Engineer: The target is a YchJ family protein from Catenovulum sediminis, possibly just one domain of it. Its sequence is MENCPCCSGLKFKDCCADKISRKNPAQTPLELMRARYSAYAVKDIDFLVFSQDSRTHSGNIRQEIVDFANAVKFIKLEIHNHQHDNETQGHVNFSAYYASNGQIHRLTENSQFIFKDGEWFYLSGDTDFSTLKINRNETCPCGSGKKFKRCCANK

The binder is a nanobody, numbered sequentially along its chain, and starts as QVQLQESGGGLVQAGGSLRLSCAASGSEFIIVRMGWYRQAPGKLRELVAAISLFGTTDYADSVKGRFTISRDNAKNTVYLQMNSLKAEDTAVYYCNAAEMRLFQPRDYWGQGTQVTVSS

Folding the sequences together gives this model.
């Protein structure tokens, strides 16, 4: 059994799998955010398109999601803050980390979520992006406990 | 807003070569995929070639072995080397770029450059 990509500490089958399949849909903005992150990691494009509110769909949303999911390898998710503004709106502030060509990139977003028709949907977010400088002998930021040179530096 | 500037199109005889280039500017994020699509009169726009930030390429079957895509990540510029051109390659070629955003990825499109292959 694999650990959930969303870094909750649970196995995927006990965390995001049922949210992505919608057998047990996300009941909070945080649960949906974790499920969407995990869906990027496992490349469940249908769930990602479905779970984004149509008001913020582009005409090319599926291809945009595919391009991003294929371009990066996700290594870590950090939740900074999450809250319900009211019964139908909420926010999650998080950072996603991914490896590419021996570098670690950090994407930080304050995401807005809306509840409608019994399910949560991603609406939009304010995003910031940076690339981290990591010494090869430093502990890898993915949380493996390995040095960077023996872990994500090879990705 | 990302702006895409294509260049390098034109008229060429069959069997000839052209090199297209497309520079992206105005991105506040990273461009994770760039590529070229083409549209002939009366046809749907179709993928020609794409290349990821990490060098992974995708080619239409009709251009494999004749076209080569490459990119300069420092300049956010993509190139399409088109060799052994055929009349069927005549089309408007559109640059495409995908900007990295985890939950709001965006595609951008150039205005297009005409490629005409004469016999």
């Amino acid at each position: 059994m694999e650990n959930c990509p969303c870094c909750s500490g649970l196995k995927f089958k006990d965390c995001c799998a049922d949210k992505i399949s919608r057998k047990n849909p996300a009941q909070t903005p945080l649960e949906l955010m974790r499920a969407r992150y995990s869906a990027y990691a496992v490349k469940d494009i249908d769930f990602l398109v479905f779970s984004q509110d149509s008001r913020t769909h582009s005409g090319n949303i599926r291809q945009e999601i595919v391009d991003f999911a294929n371009a990066v390898k996700f290594i870590k998710l950090e939740i900074h803050n999450h809250q319900h503004d009211n019964e139908t709106q909420g926010h999650v502030n998080f950072s996603a980390y991914y490896a590419s060509n021996g570098q670690i990139h950090r994407l930080t977003e304050n995401s807005q979520f809306i509840f409608k028709d019994g399910e949560w949907f991603y609406l939009s977010g304010d995003t910031d992006f940076s690339t981290l400088k990591i010494n090869r002998n430093e502990t890898c930021p993915c949380g493996s406990g390995k040095k960077f040179k023996r872990c994500c530096a090879n990705k | 807003q990302v702006q895409l500037q294509e260049s390098g199109g034109g008229l060429v005889q069959a069997g000839g070569s052209l090199r297209l280039s497309c520079a992206a500017s105005g991105s506040e994020f990273i461009i994770v995929r760039m590529g070229w699509y083409r549209q002939a009169p009366g046809k749907l726009r179709e993928l020609v070639a794409a290349i990821s930030l990490f060098g992974t390429t995708d080619y239409a079957d009709s251009v494999k072995g004749r076209f080569t895509i490459s990119r300069d990540n420092a300049k956010n510029t993509v190139y399409l080397q088109m060799n052994s051109l055929k009349a069927e390659d005549t089309a408007v070629y559109y640059c495409n770029a995908a900007e990295m955003r985890l939950f709001q990825p965006r595609d951008y499109w150039g205005q297009g450059t005409q490629v005409t292959v004469s016999s």

Where does it sit?

Analyst: On a surface of helices, strands and loops, where the target's aromatic Y40, F68, F74 and F94 lie near its acidic E64 and D67. All structures and changes in binding here are computed, not measured. Each mutant is compared with the parent, the best design so far.

Engineer: Do R33H and L102I compromise recognition of the target?

Analyst: Yes, predicted recognition suffers. In the parent, R33 in CDR1 forms a salt bridge with the target's D67, while L102 in CDR3 nestles among the target's Y40, F68, F74, F94 and L107. The mutant cannot be placed reliably, so lost charge and altered shape are only possible causes.

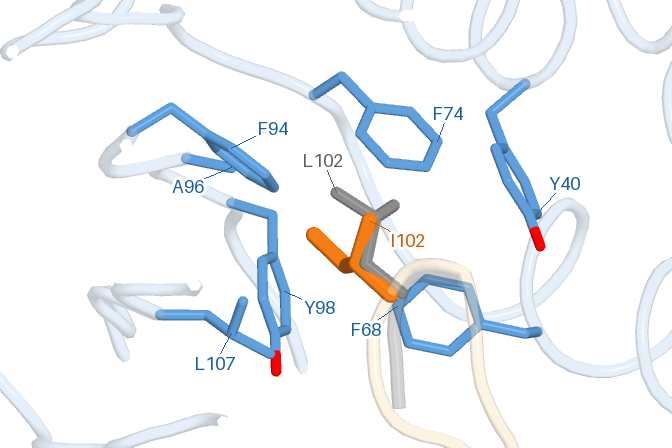
L102I near the target's Y40, F68, F74 and F94, with the old side chain gray, the new one orange and target residues blue. In every panel, a dashed line is a polar contact in that particular model; the text counts only contacts that most of the models share.

Engineer: Is the R33N, F103L mutant worth pursuing?

Analyst: No, it is predicted to bind worse. The binder's F103 lies against the target's M33, R36, Y40, F94 and Y122. Leucine may underfill that space, but the arginine goes too, and the mutant's position is uncertain.

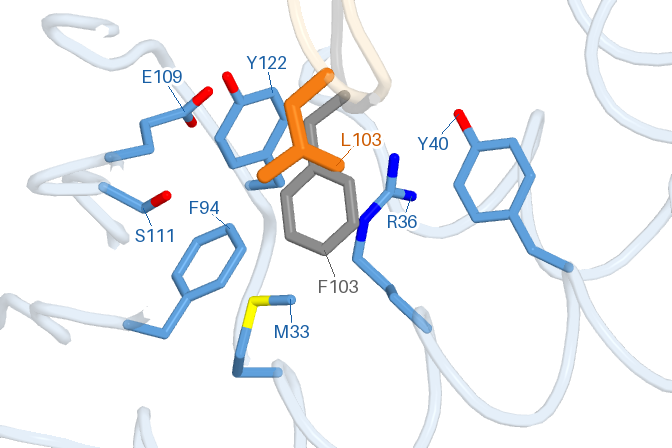
F103L with the target's M33, R36, Y40, F94 and Y122.

Engineer: Would R33D with L53K bind better or worse than the parent?

Analyst: Worse, by prediction, with no trustworthy binding geometry. Aspartate at binder position 33 could repel the target's D67. L53, in CDR2, has no consistent contact to lose, so lysine's role is unclear.

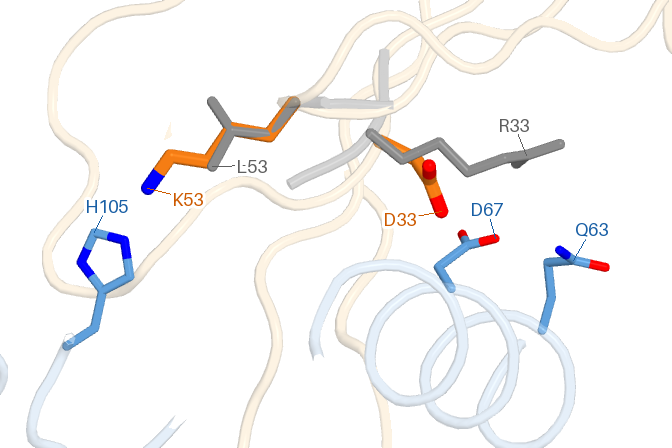
R33D and L53K laid onto the parent's pose, near the target's Q63 and D67.

Engineer: Consider L102F with F103K. Do they raise, lower or preserve binding?

Analyst: They lower predicted binding. One adds bulk among the target's aromatic rings, and the other puts a positive charge where a ring rested on its R36. Either could be costly, though the modelled placement is too doubtful to tell.

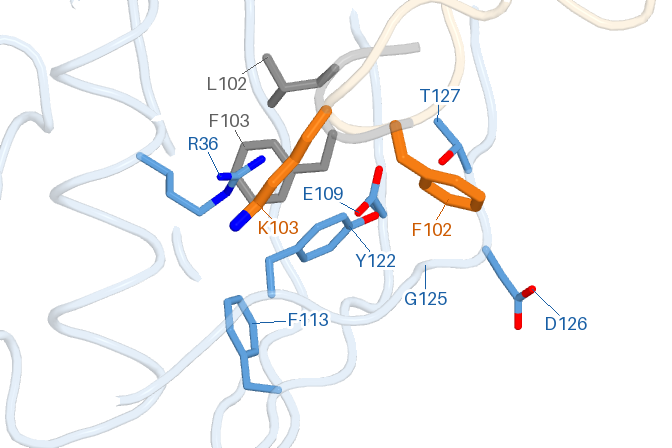
L102F and F103K laid onto the parent's pose, with the target's R36, E109 and Y122.

Engineer: What would you expect Q104G to do to binding strength?

Analyst: Probably weaken it. The binder's Q104 leans on the target's Y122 and S124. Glycine removes that side chain and may loosen CDR3, although no dependable pose confirms this.

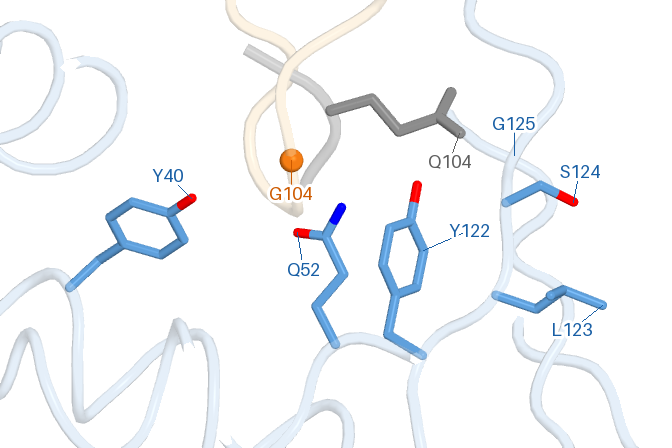
Q104G beside the target's Y122, S124 and G125.

Engineer: Is the R33G, L53S mutant a stronger binder or a weaker one?

Analyst: A weaker one in the prediction, again with uncertain placement. Both side chains shrink, and glycine cannot pair with the target's D67. Each replacement of the binder's R33 has come with another mutation, so the arginine's value remains an inference.

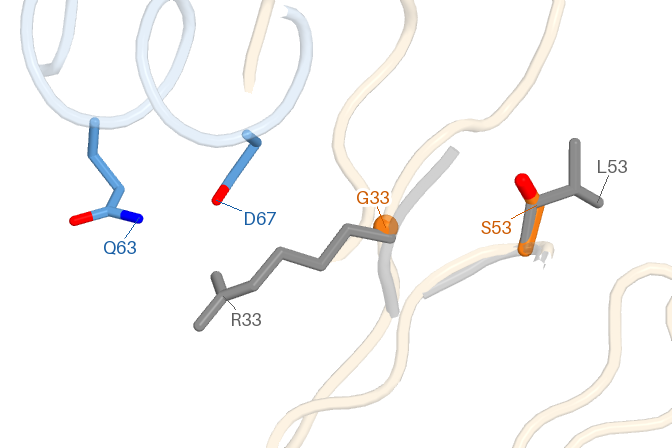
R33G and L53S laid onto the parent's pose, near the target's Q63 and D67.

Engineer: Does F54N compromise recognition?

Analyst: No, predicted recognition improves, and this becomes the parent. F54, in CDR2, rested on the target's A71, S100 and N101, whereas asparagine only grazes its Q63 and D67. The benefit may come from the binder resettling: I30 moves from the target's F129 to F68, E28 reaches F129, and R101 hydrogen-bonds to the target's T127.

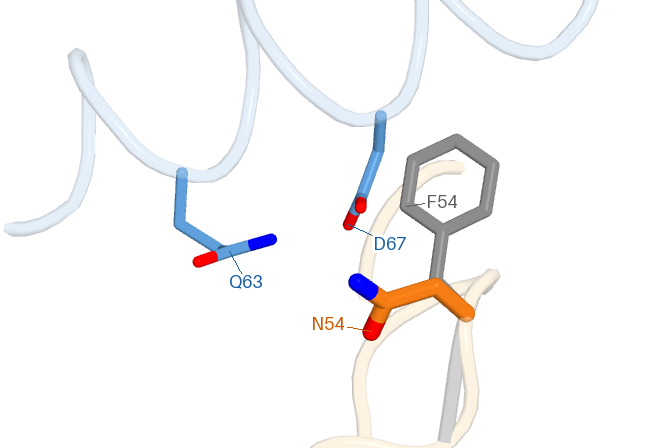
F54N near the target's Q63 and D67, with the old binder laid onto the new pose.

Engineer: Is E28I with N54Y worth pursuing?

Analyst: Yes, it is predicted to bind better, and both carry forward. Binder residue 28, in CDR1, loses most of its contact with the target's F129, but Y54 now lies against the target's D67 and N70. A ring with a polar tip plausibly suits that polar helix surface, though the two mutations share the credit.

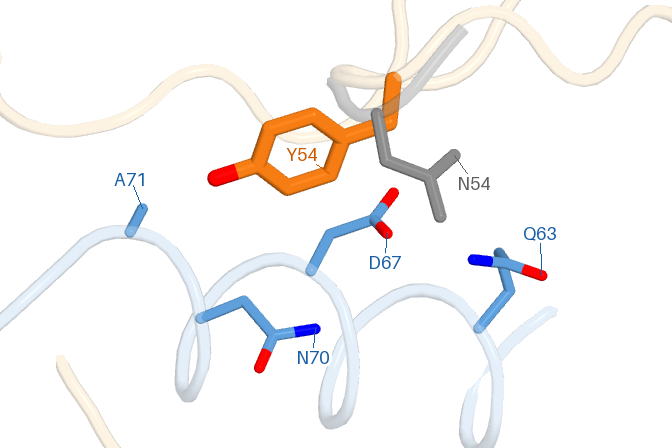
N54Y with the target's Q63, D67, N70 and A71.

Engineer: Would Q104N with R106E bind better or worse?

Analyst: Neither; the prediction is about the same, so the parent stays. In CDR3, N104 trades contact with the target's S124 for contact with Y122 and a hydrogen bond to Q52. E106 loses the arginine's hydrogen bond to the target's T127. Gains and losses may cancel.

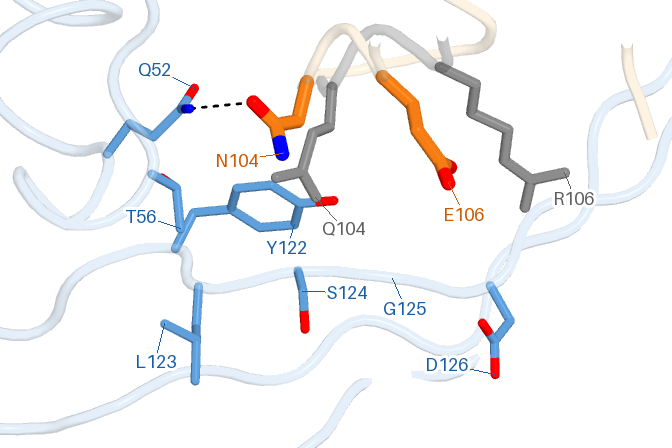
Q104N and R106E near the target's Q52, Y122 and S124.

Engineer: Consider S52A with A98K. What happens to binding?

Analyst: Predicted binding rises, and both are kept. In CDR3, alanine hardly reached the target's E64, while the long, positive lysine lies against it and forms a salt bridge. That is the likelier explanation, since binder residue 52 merely brushes the target's Q63 and D67 either way, but neither mutation is tested alone.

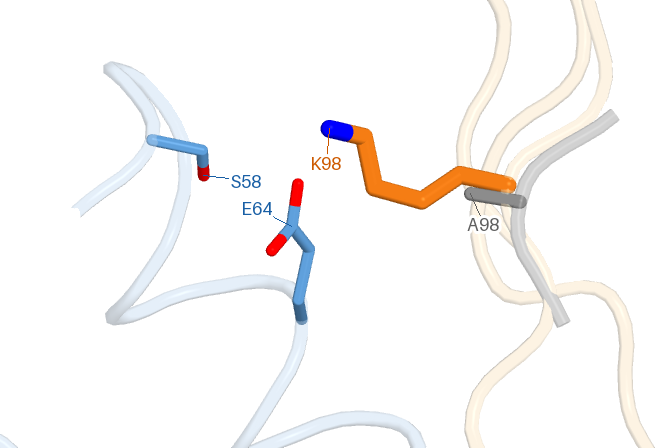
A98K with the target's S58 and E64.

Engineer: What would you expect from Q104N with P105S?

Analyst: Probably stronger binding, making this the new parent. The binder's N104 leaves the target's Y122 and S124, keeps a hydrogen bond to the G125 backbone and adds one to T127. Neither proline nor serine at binder position 105 makes steady contact. Since Q104N brought no net gain alongside R106E, context seems to matter; removing proline may let the loop adjust.

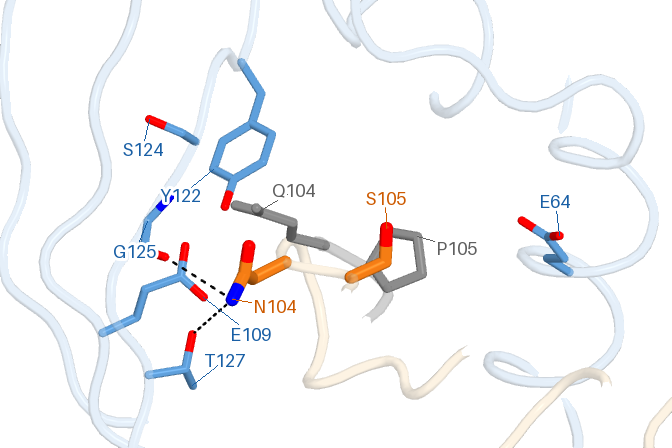
Q104N and P105S with the target's Y122, S124, G125 and T127.

Engineer: Is the R101D, N104F mutant stronger or weaker?

Analyst: Much weaker, by prediction. The binder's R101 hydrogen-bonded to the target's T127 backbone and lay against F129; aspartate loses both and sits near the target's like-charged E109. Phenylalanine at 104 makes neither of asparagine's hydrogen bonds and only skims the surface. Together they seem to release the target's strand around T127.

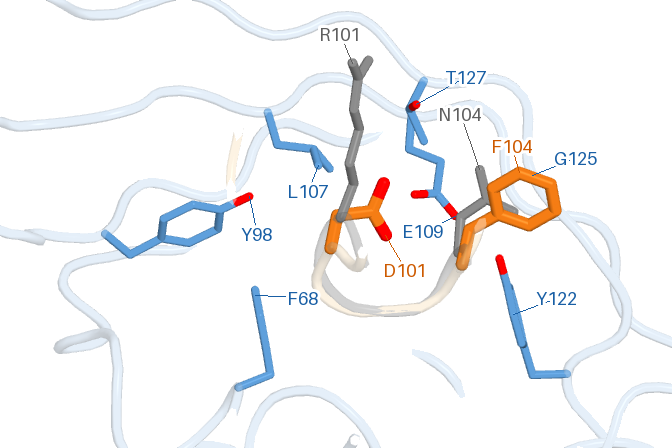
R101D and N104F with the target's E109, Y122, G125 and T127.

Engineer: Do S27D and L53N compromise recognition?

Analyst: Yes, predicted recognition declines. Binder residue 27 stays at the fringe of the target's F129. The parent's L53 now rests on the target's D67, but asparagine shifts to A71. In CDR1, F29 loses the target's F74 and I30 loses A71, suggesting a less snug fit.

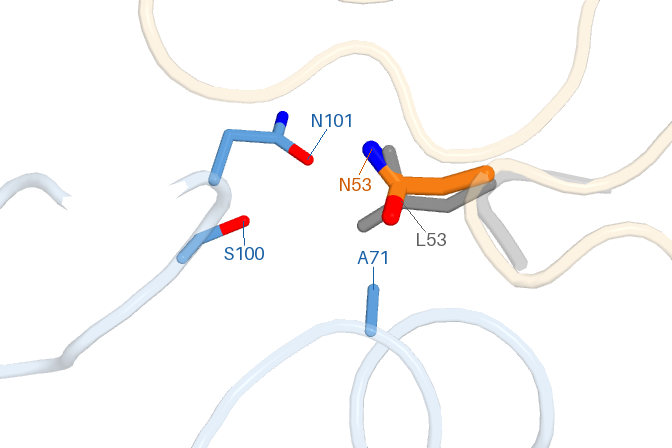
L53N near the target's A71, S100 and N101, with the old binder laid onto the new pose.

Engineer: Is I28E with L102I worth pursuing?

Analyst: No, it is expected to bind worse. The binder's E28 regains the target's F129. I102 keeps the backbone hydrogen bond to the target's Y40 and touches F74 and L107, but loses leucine's packing against Y40, F68 and F94. Branching nearer the backbone may fit this pocket poorly, though the reversal at 28 could also contribute.

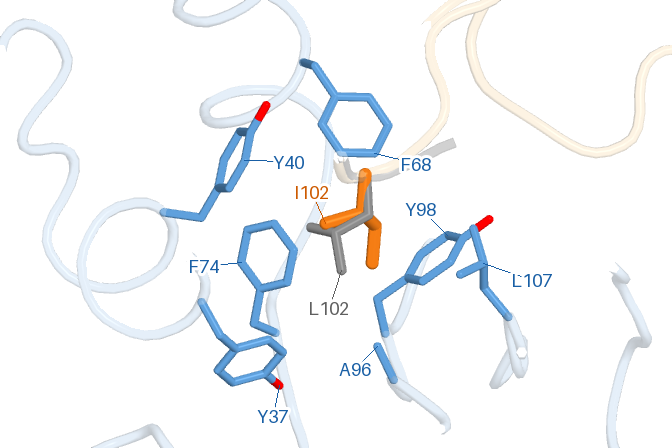
L102I among the target's Y40, F68, F74 and L107.

Engineer: Would I30L with L53Y bind better or worse?

Analyst: Far worse, in the model. The binder's L30 keeps the target's F68 but loses A71, which Y53 now touches instead of D67. The binder's F29 and R33 also lose the target's F74 and N60, respectively. The neighbouring loops appear to be displaced, with neither mutation clearly responsible.

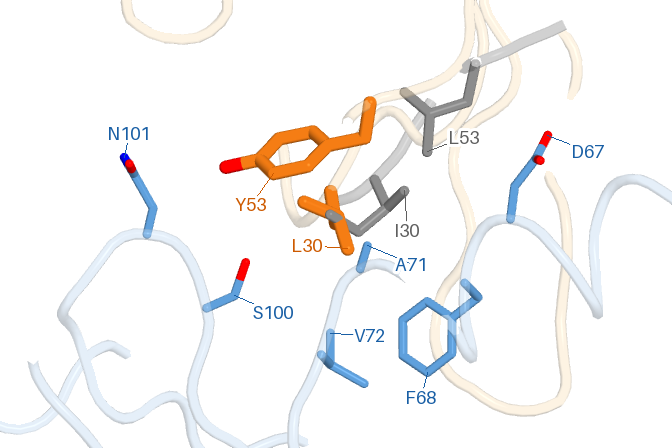
I30L and L53Y with the target's D67, F68, A71 and V72.

Engineer: Consider Y54K with L102V. Do they raise, lower or preserve binding?

Analyst: They lower predicted binding sharply. The binder's Y54 lay on the target's D67 and N70 and hydrogen-bonded to the backbone of N70 and A71; lysine scarcely makes contact, despite the nearby acid. V102 touches the target's F94 and L107 but loses Y40, F68 and F74, along with the backbone hydrogen bond. Valine is probably too short, though both sites suffer at once.

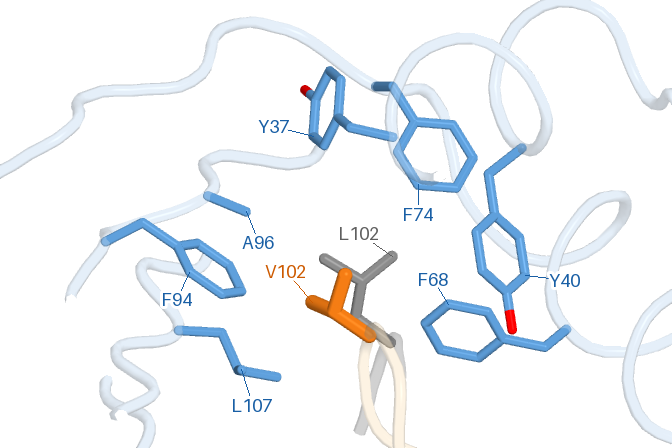
L102V among the target's Y40, F68, F74, F94 and L107.

Engineer: Which design is best overall?

Analyst: The one carrying E28I, S52A, F54Y, A98K, Q104N and P105S. It is predicted to bind far better than the starting design, with a confidently modelled interface. Its sequence is QVQLQESGGGLVQAGGSLRLSCAASGSIFIIVRMGWYRQAPGKLRELVAAIALYGTTDYADSVKGRFTISRDNAKNTVYLQMNSLKAEDTAVYYCNAKEMRLFNSRDYWGQGTQVTVSS

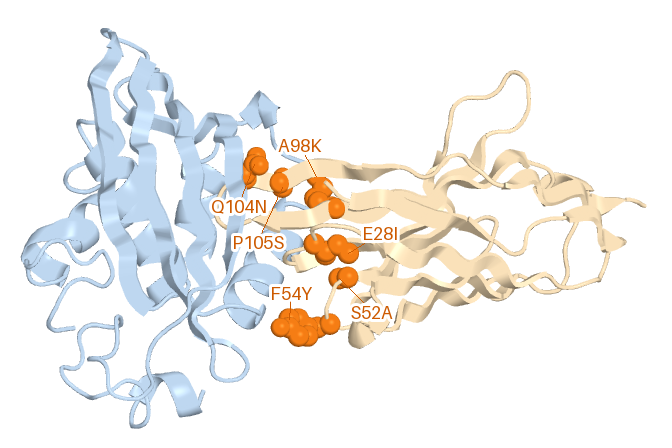
The final complex, with the target pale blue, the binder pale orange and side chains that differ from the start as orange spheres.

Engineer: What does this target want from a binder?

Analyst: The predictions favor a hydrophobic core: leucine at binder position 102 among the target's Y40, F68, F74 and F94, and phenylalanine at 103 between its M33, R36, Y37 and Y122. The binder's F29, I30, V32 and M100 extend that core around the target's F68.

At the rim, they favor side chains that reach a particular partner. The binder's Y54 and L53 cover the target's helix near D67, its K98 meets the target's E64, and its R33 ends up hydrogen-bonded to the target's N60. The binder's R101 and N104 hold the target's strand at G125 and T127.

They disfavor shrinking or reshaping binder residue 102, replacing I30, R33, L53 or F103, an acid at 101, lysine at 54, and glycine or phenylalanine at 104. Apart from Q104G, those warnings come from paired mutations, so the blame on any one position is provisional.